The starting design is a 63-residue minibinder that lays a helix and a beta strand against 6-carboxy-5,6,7,8-tetrahydropterin synthase from Planctomycetota. All structures and binding effects described here are predicted by computation, and none has been measured.

Target sequence: MIIQKQYKFYAAHRNEQLKDKCRNLHGHRYGLVCHFEVERTGALSTLFGDFDAKIEPYLKEHYDHGMLINRTDPLYETLQDHERRTGERFRFKVFDAPTTVENLAFTLFSEITEMGFRLAQLEVRETDSSVITYTREDWIADNRDASRLTGGKKSAVTE

Starting design: GNDDDDDDDEEMVRAMRKIASMIARALFAKGQPSFVFEFDDPDDGDRIYLYVTPNGMRIIRER

This is the structural model for those sequences.
Amino acid sequence: MIIQKQYKFYAAHRNEQLKDKCRNLHGHRYGLVCHFEVERTGALSTLFGDFDAKIEPYLKEHYDHGMLINRTDPLYETLQDHERRTGERFRFKVFDAPTTVENLAFTLFSEITEMGFRLAQLEVRETDSSVITYTREDWIADNRDASRLTGGKKSAVTE
Amino acid sequence: GNDDDDDDDEEMVRAMRKIASMIARALFAKGQPSFVFEFDDPDDGDRIYLYVTPNGMRIIRER
Repeated sequence: MIIQKQYKFYAAHRNEQLKDKCRNLHGHRYGLVCHFEVERTGALSTLFGDFDAKIEPYLKEHYDHGMLINRTDPLYETLQDHERRTGERFRFKVFDAPTTVENLAFTLFSEITEMGFRLAQLEVRETDSSVITYTREDWIADNRDASRLTGGKKSAVTE
Repeated sequence: GNDDDDDDDEEMVRAMRKIASMIARALFAKGQPSFVFEFDDPDDGDRIYLYVTPNGMRIIRER
């Protein structure tokens, strides 16, 4: 049986691959639709509460009103230096890859799975017209060959 | 209701201003004079620009 749960958070990111000094920061309201596989062993209202109790605080702590940032982006060091100098705290979600929607989907899929939930798929929406559907099969493939997310390619080991 | 649609617009702009303010303090302390923060209105897709300086933020909406 599939249960759908929807979440949202606001975050900034930028495309650090551009060499232009006038690179703009971009903001999105990210929309998530989680499709959970569940066994029907009790009241569904209890299951809905279990998803929210773990996922909502995690998004609030690590994503919402924060910055999605590649560790290699010079802005990350600037913000970290400011934290050290002033004691202010920025909310960062640090990636070891570009902060693309597919890399975000991979990361969220992994983190939600680590909470103990079984996702069939995760939809990630950046705008009204820009949404990806990220399946468990995609996640398995990306775990097997992480170069799919960074654009680098290893020699294929076929299945 | 209609309040849900209006709330999304206002919530988006408030969130983006908060994020921009956090980033602005670090950038301006390092001597950067200004920056631009872009986002799309989630309801109609209009592009919104925040022009951020030490004196404040100016918002420009393009259709």

The binder's helix runs from target Arg29, past Tyr10 and His65, to Phe90 and His82. Its first strand lies along target residues 24 to 27, held by backbone hydrogen bonds. Binder Asp8, Glu11 and Arg25 form salt bridges with target Arg29, Lys8 and Glu88, respectively. Every swap below is in the binder.

## Trial 1: Helix and strand

What happens with Ala26Ile in the helix and Phe35Tyr and Phe37Tyr in the strand?

Prediction: The modelled interface deteriorates sharply, and the start remains the running best. Originally, Ala26 meets target Leu79 and His82, Phe35 meets target Leu25, and Phe37 sits against target Ala12 and residues 25 to 27. The variant cannot be placed reliably, so crowding by isoleucine or burial of a tyrosine hydroxyl is only a guess.

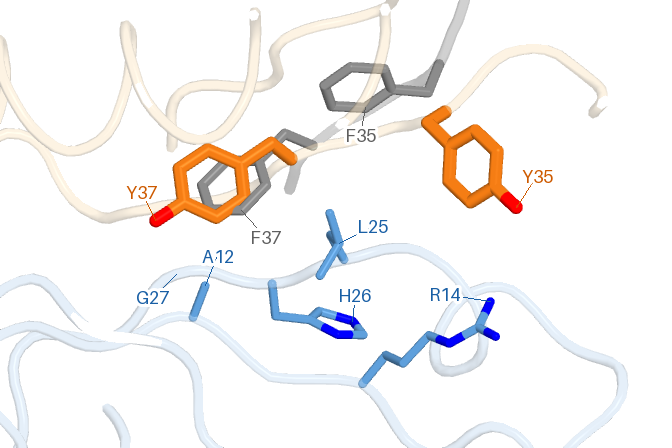
Phe37Tyr and Phe35Tyr near target Ala12, Leu25 and His26, with old side chains gray, new ones orange and target residues blue. Only one of the repeated predictions is pictured each time, with dashes for its possible hydrogen bonds; a bond that most other predictions lack is treated as absent in the text.

## Trial 2: Along the helix

How does the helix take Ile19Val with Ala26Lys?

Prediction: Predicted affinity decreases steeply. Ile19 normally touches target Tyr10, Ala11 and His65, and valine offers less surface, while lysine brings length and charge toward target Leu79 and His82. Again no dependable binding position emerges. Both trials enlarge Ala26, which hints at limited room without proving it.

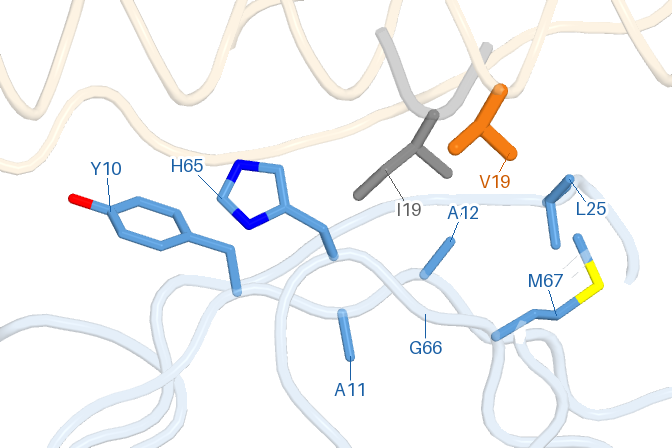
Ile19Val beside target Tyr10, Ala11 and His65.

## Trial 3: Both ends of the helix

What do Asp8His, Met12Leu and Lys30Arg do together?

Prediction: They are predicted to strengthen binding, and all three enter the running best. His8 replaces the salt bridge to target Arg29 with a hydrogen bond and side-chain contact, while binder Asp43 now pairs with that arginine. Leu12 keeps target Tyr10 but gives up His28 and Arg29, and binder Met16 picks up His28. Arg30 rests against target Thr78, which lysine only grazed. No single swap can claim the gain.

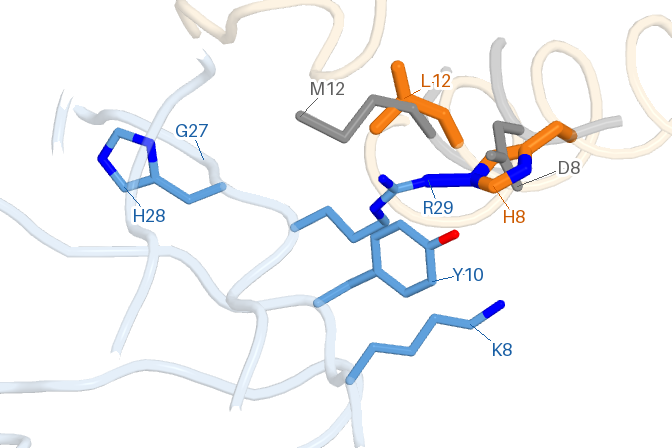
Met12Leu and Asp8His near target Tyr10, His28 and Arg29.

## Trial 4: Positions 15, 25 and 39

Where do Ala15Val and Arg25Lys in the helix, plus Phe39Gln in the strand, take the design?

Prediction: Predicted binding is greatly reduced. Val15 touches target Tyr10 and His65 as alanine did, and Lys25 keeps the salt bridge to target Glu88, though with less packing. Gln39 only skims target Gly27, which phenylalanine covered. Binder Glu11 loses its bridge to target Lys8, and binder Lys18 leaves His65. Branching at position 15 may nudge the helix, but the lost ring could also matter.

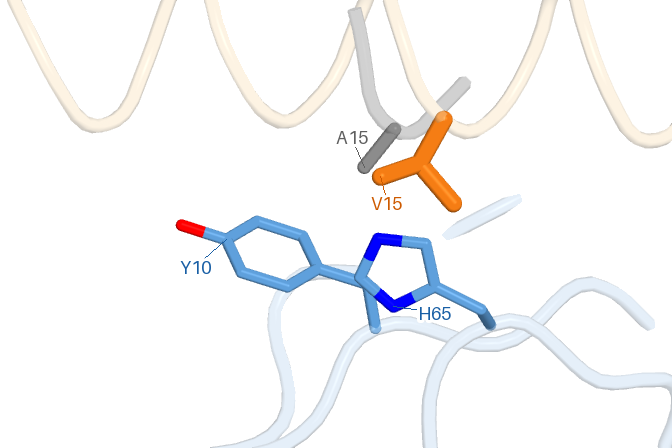
Ala15Val beside target Tyr10 and His65.

## Trial 5: Moving charges

What follows from Leu12Arg in the helix and Glu38Ala in the strand?

Prediction: The pair is predicted to weaken binding. Arg12 still touches target Tyr10. Ala38 preserves the backbone hydrogen bonds to target Leu25 and Gly27 but loses contact with His26. Binder Pro42 and Asp43 both let go of target Arg29, and Glu11 loses its hydrogen bond to target Tyr10. The added positive charge may be unwelcome near Arg29.

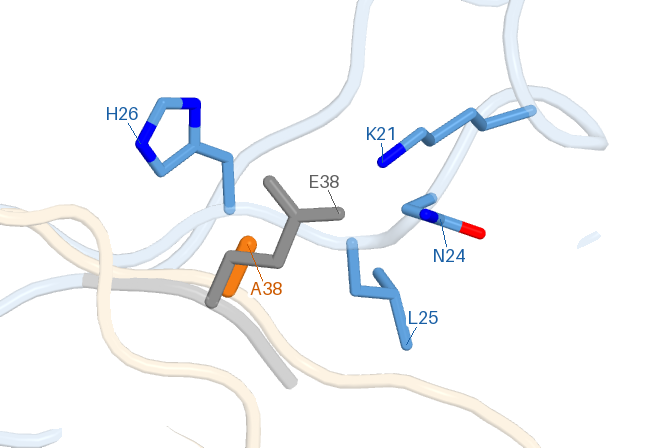
Glu38Ala near target Asn24, Leu25 and His26.

## Trial 6: Helix and loop

How does the design respond to Met22Gln and Ala29Trp in the helix, with Pro42Asp in a loop?

Prediction: Predicted affinity decreases. Gln22 keeps methionine's contact with target Phe90 and adds hydrogen bonds to Glu88 and the Arg89 backbone, while Trp29 reaches target Arg85. Asp42, however, hardly meets target Arg29, where proline rested. Binder Met16 loses target His28, Ile19 loses Tyr10, and Asp43 loses its salt bridge. The new peripheral contacts apparently do not repay these losses.

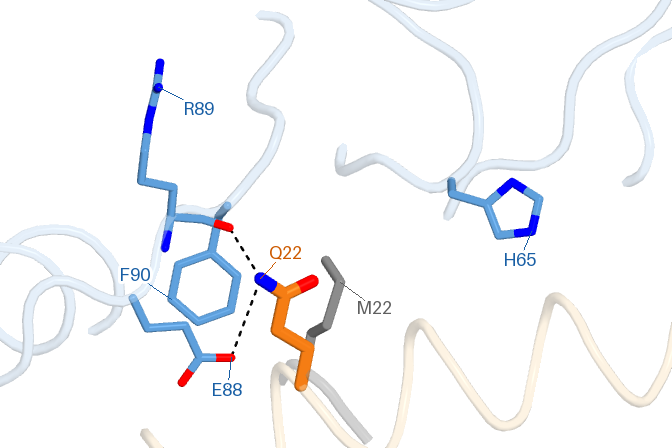
Met22Gln near target Glu88, Arg89 and Phe90.

## Trial 7: Positions 8, 22 and 30

What comes of the helix swaps His8Asp, Met22Pro and Arg30Ala?

Prediction: Predicted binding is essentially unchanged, so the running best stands. Asp8 drops histidine's hold on target Arg29, and Ala30 scarcely reaches target Thr78. Pro22 takes over methionine's contact with target Phe90, which binder Ile23 now also touches, while Met16 leaves target Tyr10. Proline usually strains a helix, yet seems tolerated here. Gains and losses may be cancelling.

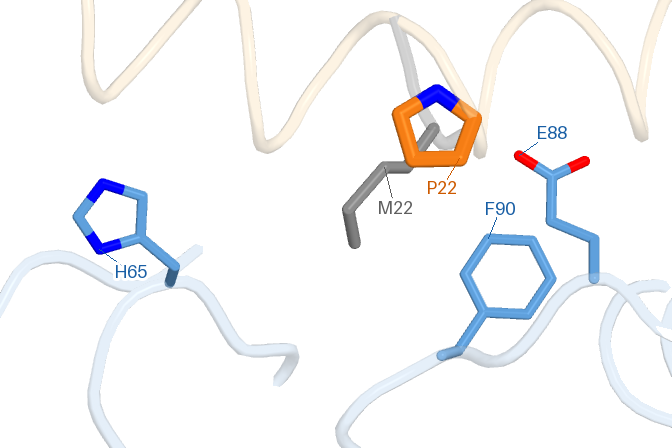
Met22Pro near target His65, Glu88 and Phe90.

## Trial 8: Two aliphatic side chains

What is the effect of Ala29Val in the helix and Phe37Leu in the strand?

Prediction: These swaps are predicted to diminish binding. Position 29 is only marginally in contact either way. Leu37 keeps target Leu25 and His26 but misses Ala12 and Gly27, and binder Met16 and Ile19 lose target His28 and Tyr10, respectively. The likelier cause is that leucine cannot cover the surface spanned by the flat ring.

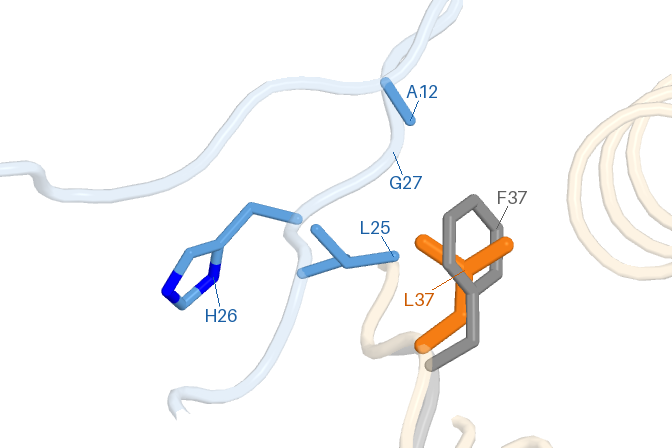
Phe37Leu beside target Ala12, Leu25, His26 and Gly27.

## Trial 9: Neighbouring helix turns

What if Ala15Phe is combined with Ile19Leu?

Prediction: The modelled interface deteriorates severely. Phe15 adds target Ala11 and Ala12 to alanine's contacts, but Leu19 leaves target Tyr10, Ala11 and His65 for Phe90. Binder Glu11 trades its bonds to target Lys8 and Tyr10 for one to His65, and Met16 loses Tyr10. The ring seems to intrude on residue 19's space, so a side chain can touch more while the whole fits less well.

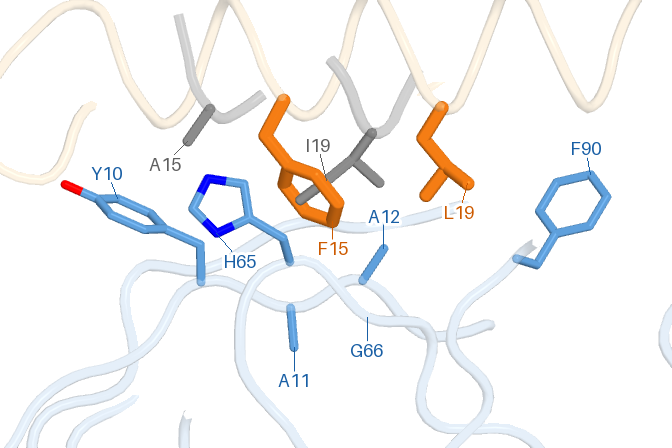
Ala15Phe and Ile19Leu among target Tyr10, Ala11, His65 and Phe90.

## Trial 10: Positions 15, 27 and 35

How do Ala15Met and Leu27His in the helix fare alongside Phe35Arg in the strand?

Prediction: A large drop in affinity is predicted. The binder shifts on the target. Met15 reaches target Ala11 and Ala12 as phenylalanine did, and binder Glu11 again abandons target Lys8 for His65. Position 27 remains marginal, and Arg35 loses target Leu25. The repeated rearrangement suggests that bulk at position 15 displaces the helix.

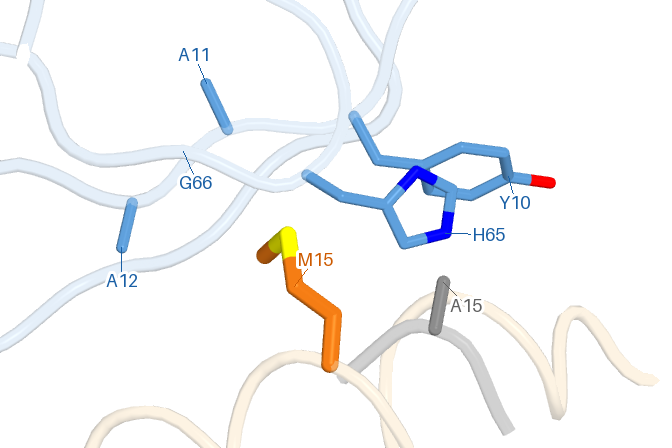
Ala15Met among target Tyr10, Ala11, Ala12 and His65.

## Trial 11: Two prolines

What happens when Met22Pro in the helix is paired with Glu38Pro in the strand?

Prediction: Predicted binding is improved, and both prolines join the running best. Pro22 touches target Glu88 as well as Phe90, and binder Ile23 gains target Met67 and Phe90. Pro38 keeps contact with target His26 and the backbone hydrogen bond to Gly27, but, having no amide hydrogen, loses the one to Leu25. Its ring may steady the strand while Pro22 lets the helix settle closer, though neither swap is tested alone.

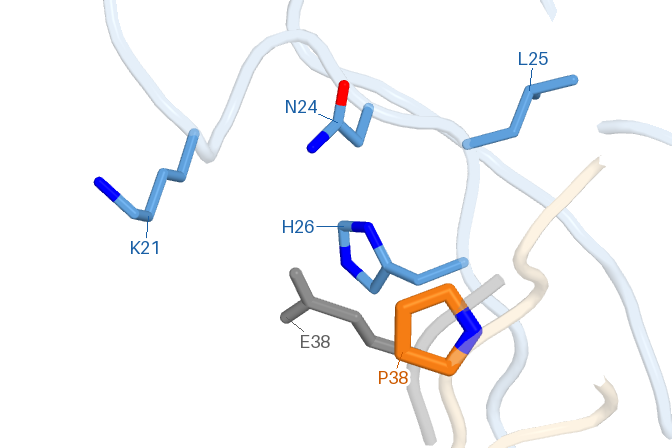
Glu38Pro near target Asn24, Leu25 and His26.

## Trial 12: Positions 18 and 32

Do Lys18Met in the helix and Gln32Leu in a loop make a difference?

Prediction: Predicted affinity holds level, and neither swap is kept. Met18 lies against target His65 as lysine did, suggesting that this contact needs the carbon chain more than the charge. Position 32 has no lasting contact with the target before or after.

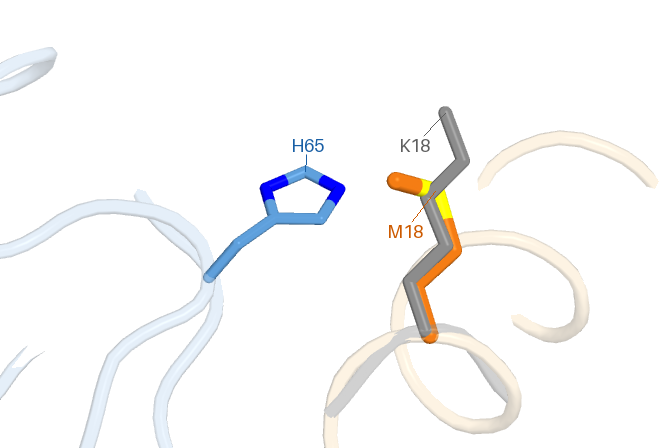
Lys18Met beside target His65.

## Trial 13: Across the chain

What about Asp4Val early in the helix, Phe35Leu in the first strand and Glu62Arg in the third?

Prediction: Predicted binding stays about the same, leaving the running best in place. Positions 4 and 62 remain off the interface. Leu35 loses the ring's contact with target Leu25, while binder Ile23 loses target Met67 and Ile19 gains Ala12. The ring at position 35 therefore looks dispensable.

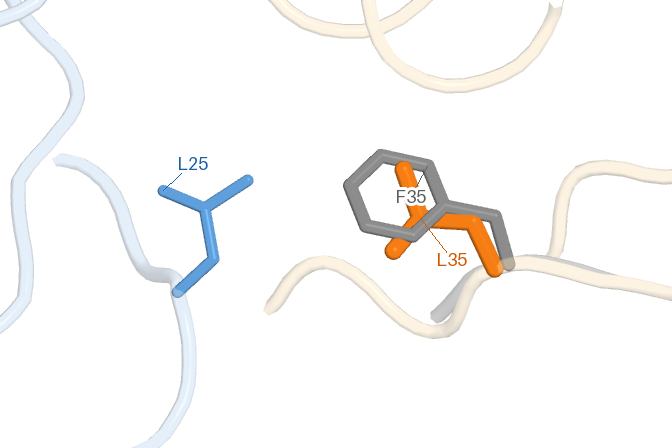
Phe35Leu beside target Leu25.

## Trial 14: Three helix turns

How does the helix handle Leu12Tyr, Ala15Ile and Lys18Asp?

Prediction: Together they are predicted to weaken binding drastically. The original residues line target Tyr10 and His65, but the variant has no trustworthy placement from which to read contacts. Ile15 is a natural suspect, since every enlargement of that alanine accompanies a large predicted loss. The bulkier Tyr12 and the short, acidic Asp18 may contribute too.

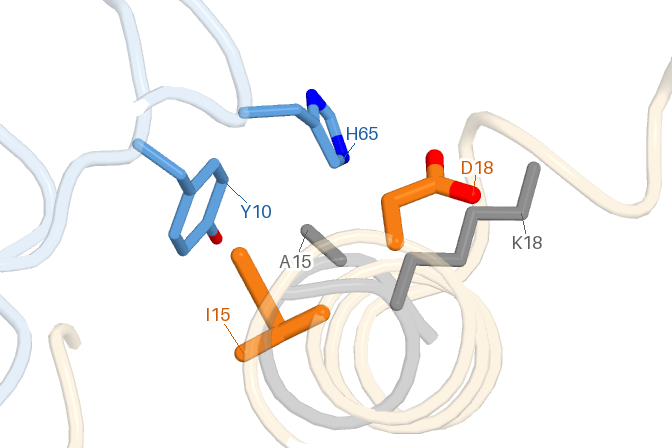
Ala15Ile and Lys18Asp near target Tyr10 and His65.

## Trial 15: Positions 18 and 35

What do Lys18Met and Phe35Leu do as a pair?

Prediction: The modelled interface is neither better nor worse overall, and the running best stays. Met18 again maintains contact with target His65, Leu35 again falls short of target Leu25, and binder Ile23 loses target Met67. This supports the view that both positions allow some variation.

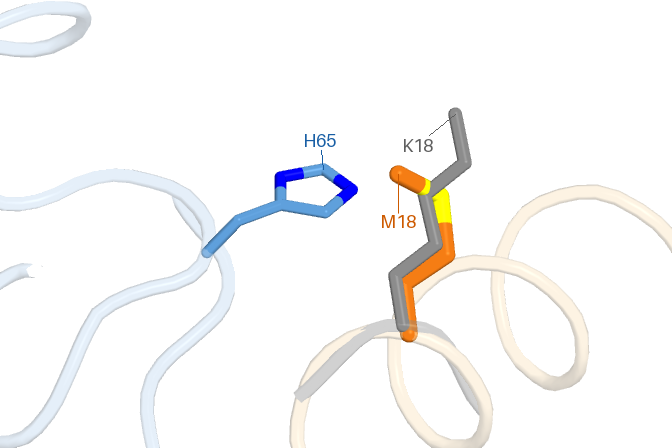
Lys18Met next to target His65.

## Trial 16: Positions 22 and 41

What results from Pro22Val in the helix and Asp41Asn at the strand's end?

Prediction: Predicted binding is reduced. Val22 keeps target Phe90 but loses Glu88, and binder Ile23 no longer reaches Phe90. Asn41 loses only a faint contact with target Asp128. Proline may be what lets its neighbour approach Phe90, as that contact appears both times Pro22 is introduced.

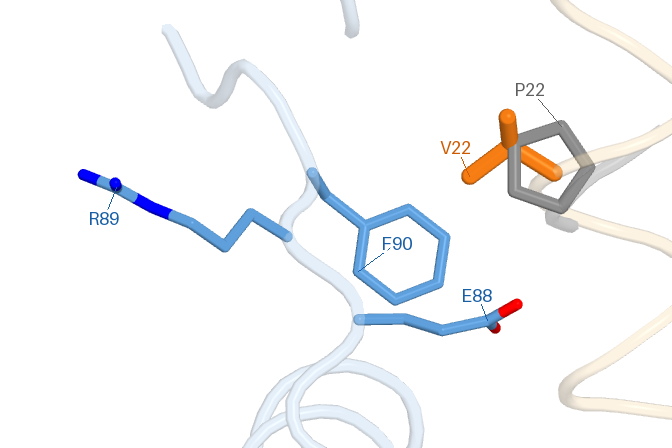
Pro22Val near target Glu88, Arg89 and Phe90.

## Trial 17: Hydrophobic exchanges

How does Ile19Leu in the helix combine with Phe37Met in the strand?

Prediction: The combination is predicted to diminish binding greatly. Leu19 keeps target Ala11 and His65 but exchanges Tyr10 for Gly66. Met37, like leucine earlier, misses target Ala12 and Gly27, and binder Met16 loses target His28. Shape appears to count here as well as hydrophobicity.

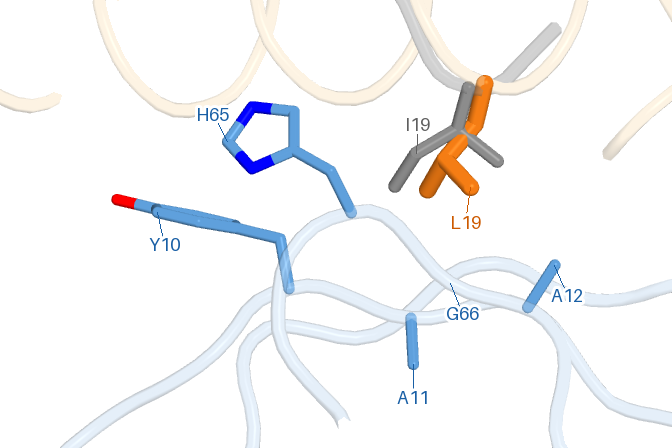
Ile19Leu among target Tyr10, Ala11, His65 and Gly66.

## Trial 18: Positions 19, 30 and 40

What happens when Ile19Leu comes with Arg30Glu in the helix and Asp40Glu in the strand?

Prediction: Predicted affinity decreases. Leu19 retains isoleucine's contacts and adds target Gly66, and Glu30 keeps target Thr78 while forming a salt bridge with Arg85. But Glu40 loses aspartate's hydrogen bond to target His28, perhaps because it is too long. Binder Met16 leaves target Tyr10, Ile23 leaves Phe90, and binder Arg47 comes near the like-charged target Lys21. These changes seem to outweigh the new bridge.

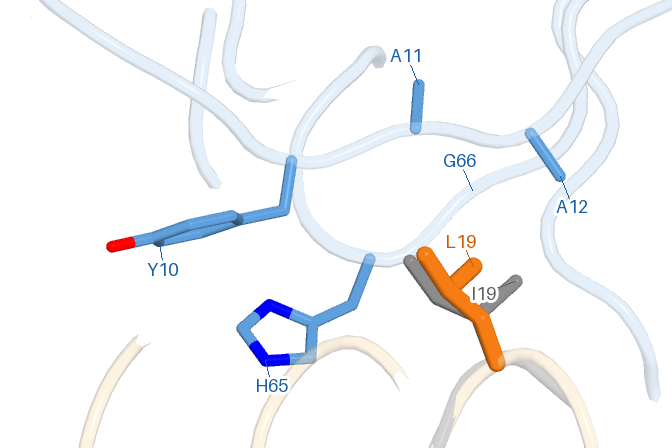
Ile19Leu near target Tyr10, Ala11, Ala12, His65 and Gly66.

## The resulting design

The best design overall comes from trial 11 and carries Asp8His, Met12Leu, Met22Pro, Lys30Arg and Glu38Pro. It is predicted to bind better than the start, with a confidently modelled interface.

Final design: GNDDDDDHDEELVRAMRKIASPIARALFARGQPSFVFPFDDPDDGDRIYLYVTPNGMRIIRER

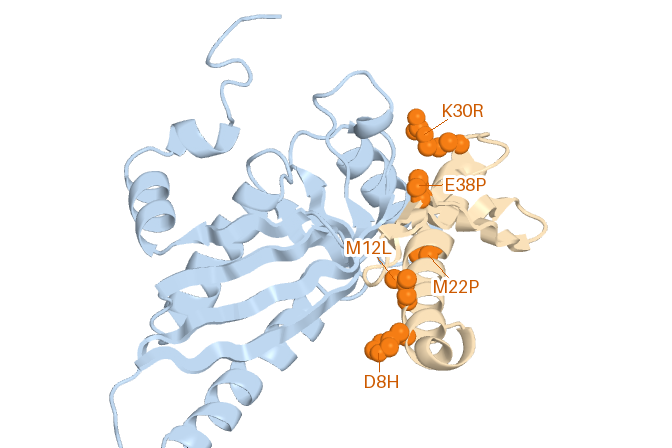
The whole final complex, with the target pale blue, the binder pale orange and side chains that differ from the start as orange spheres.

## What the target wants

Because the swaps come in groups, each preference is an inference. The predictions favor a close-fitting helix over target Tyr10 and His65, with a small alanine at binder position 15, isoleucine at 19, and hydrophobic Leu12 and Met16 alongside. Further along, they favor compact Pro22 and Ile23 against target Phe90, and a small residue at 26. Binder Glu11 and Arg25 supply salt bridges to target Lys8 and Glu88.

On the strand, the predictions favor Phe37 spanning target Ala12 to Gly27, with Pro38 and Phe39 beside it. Binder Asp40 hydrogen-bonds to target His28, and Pro42 rests against target Arg29. There is some freedom at positions 4, 32 and 62, and for methionine at 18 or leucine at 35.

The predictions disfavor enlarging positions 15 or 26, reshaping Ile19 or Phe37, placing positive charge at 12, and gaining peripheral contacts at the expense of the central fit.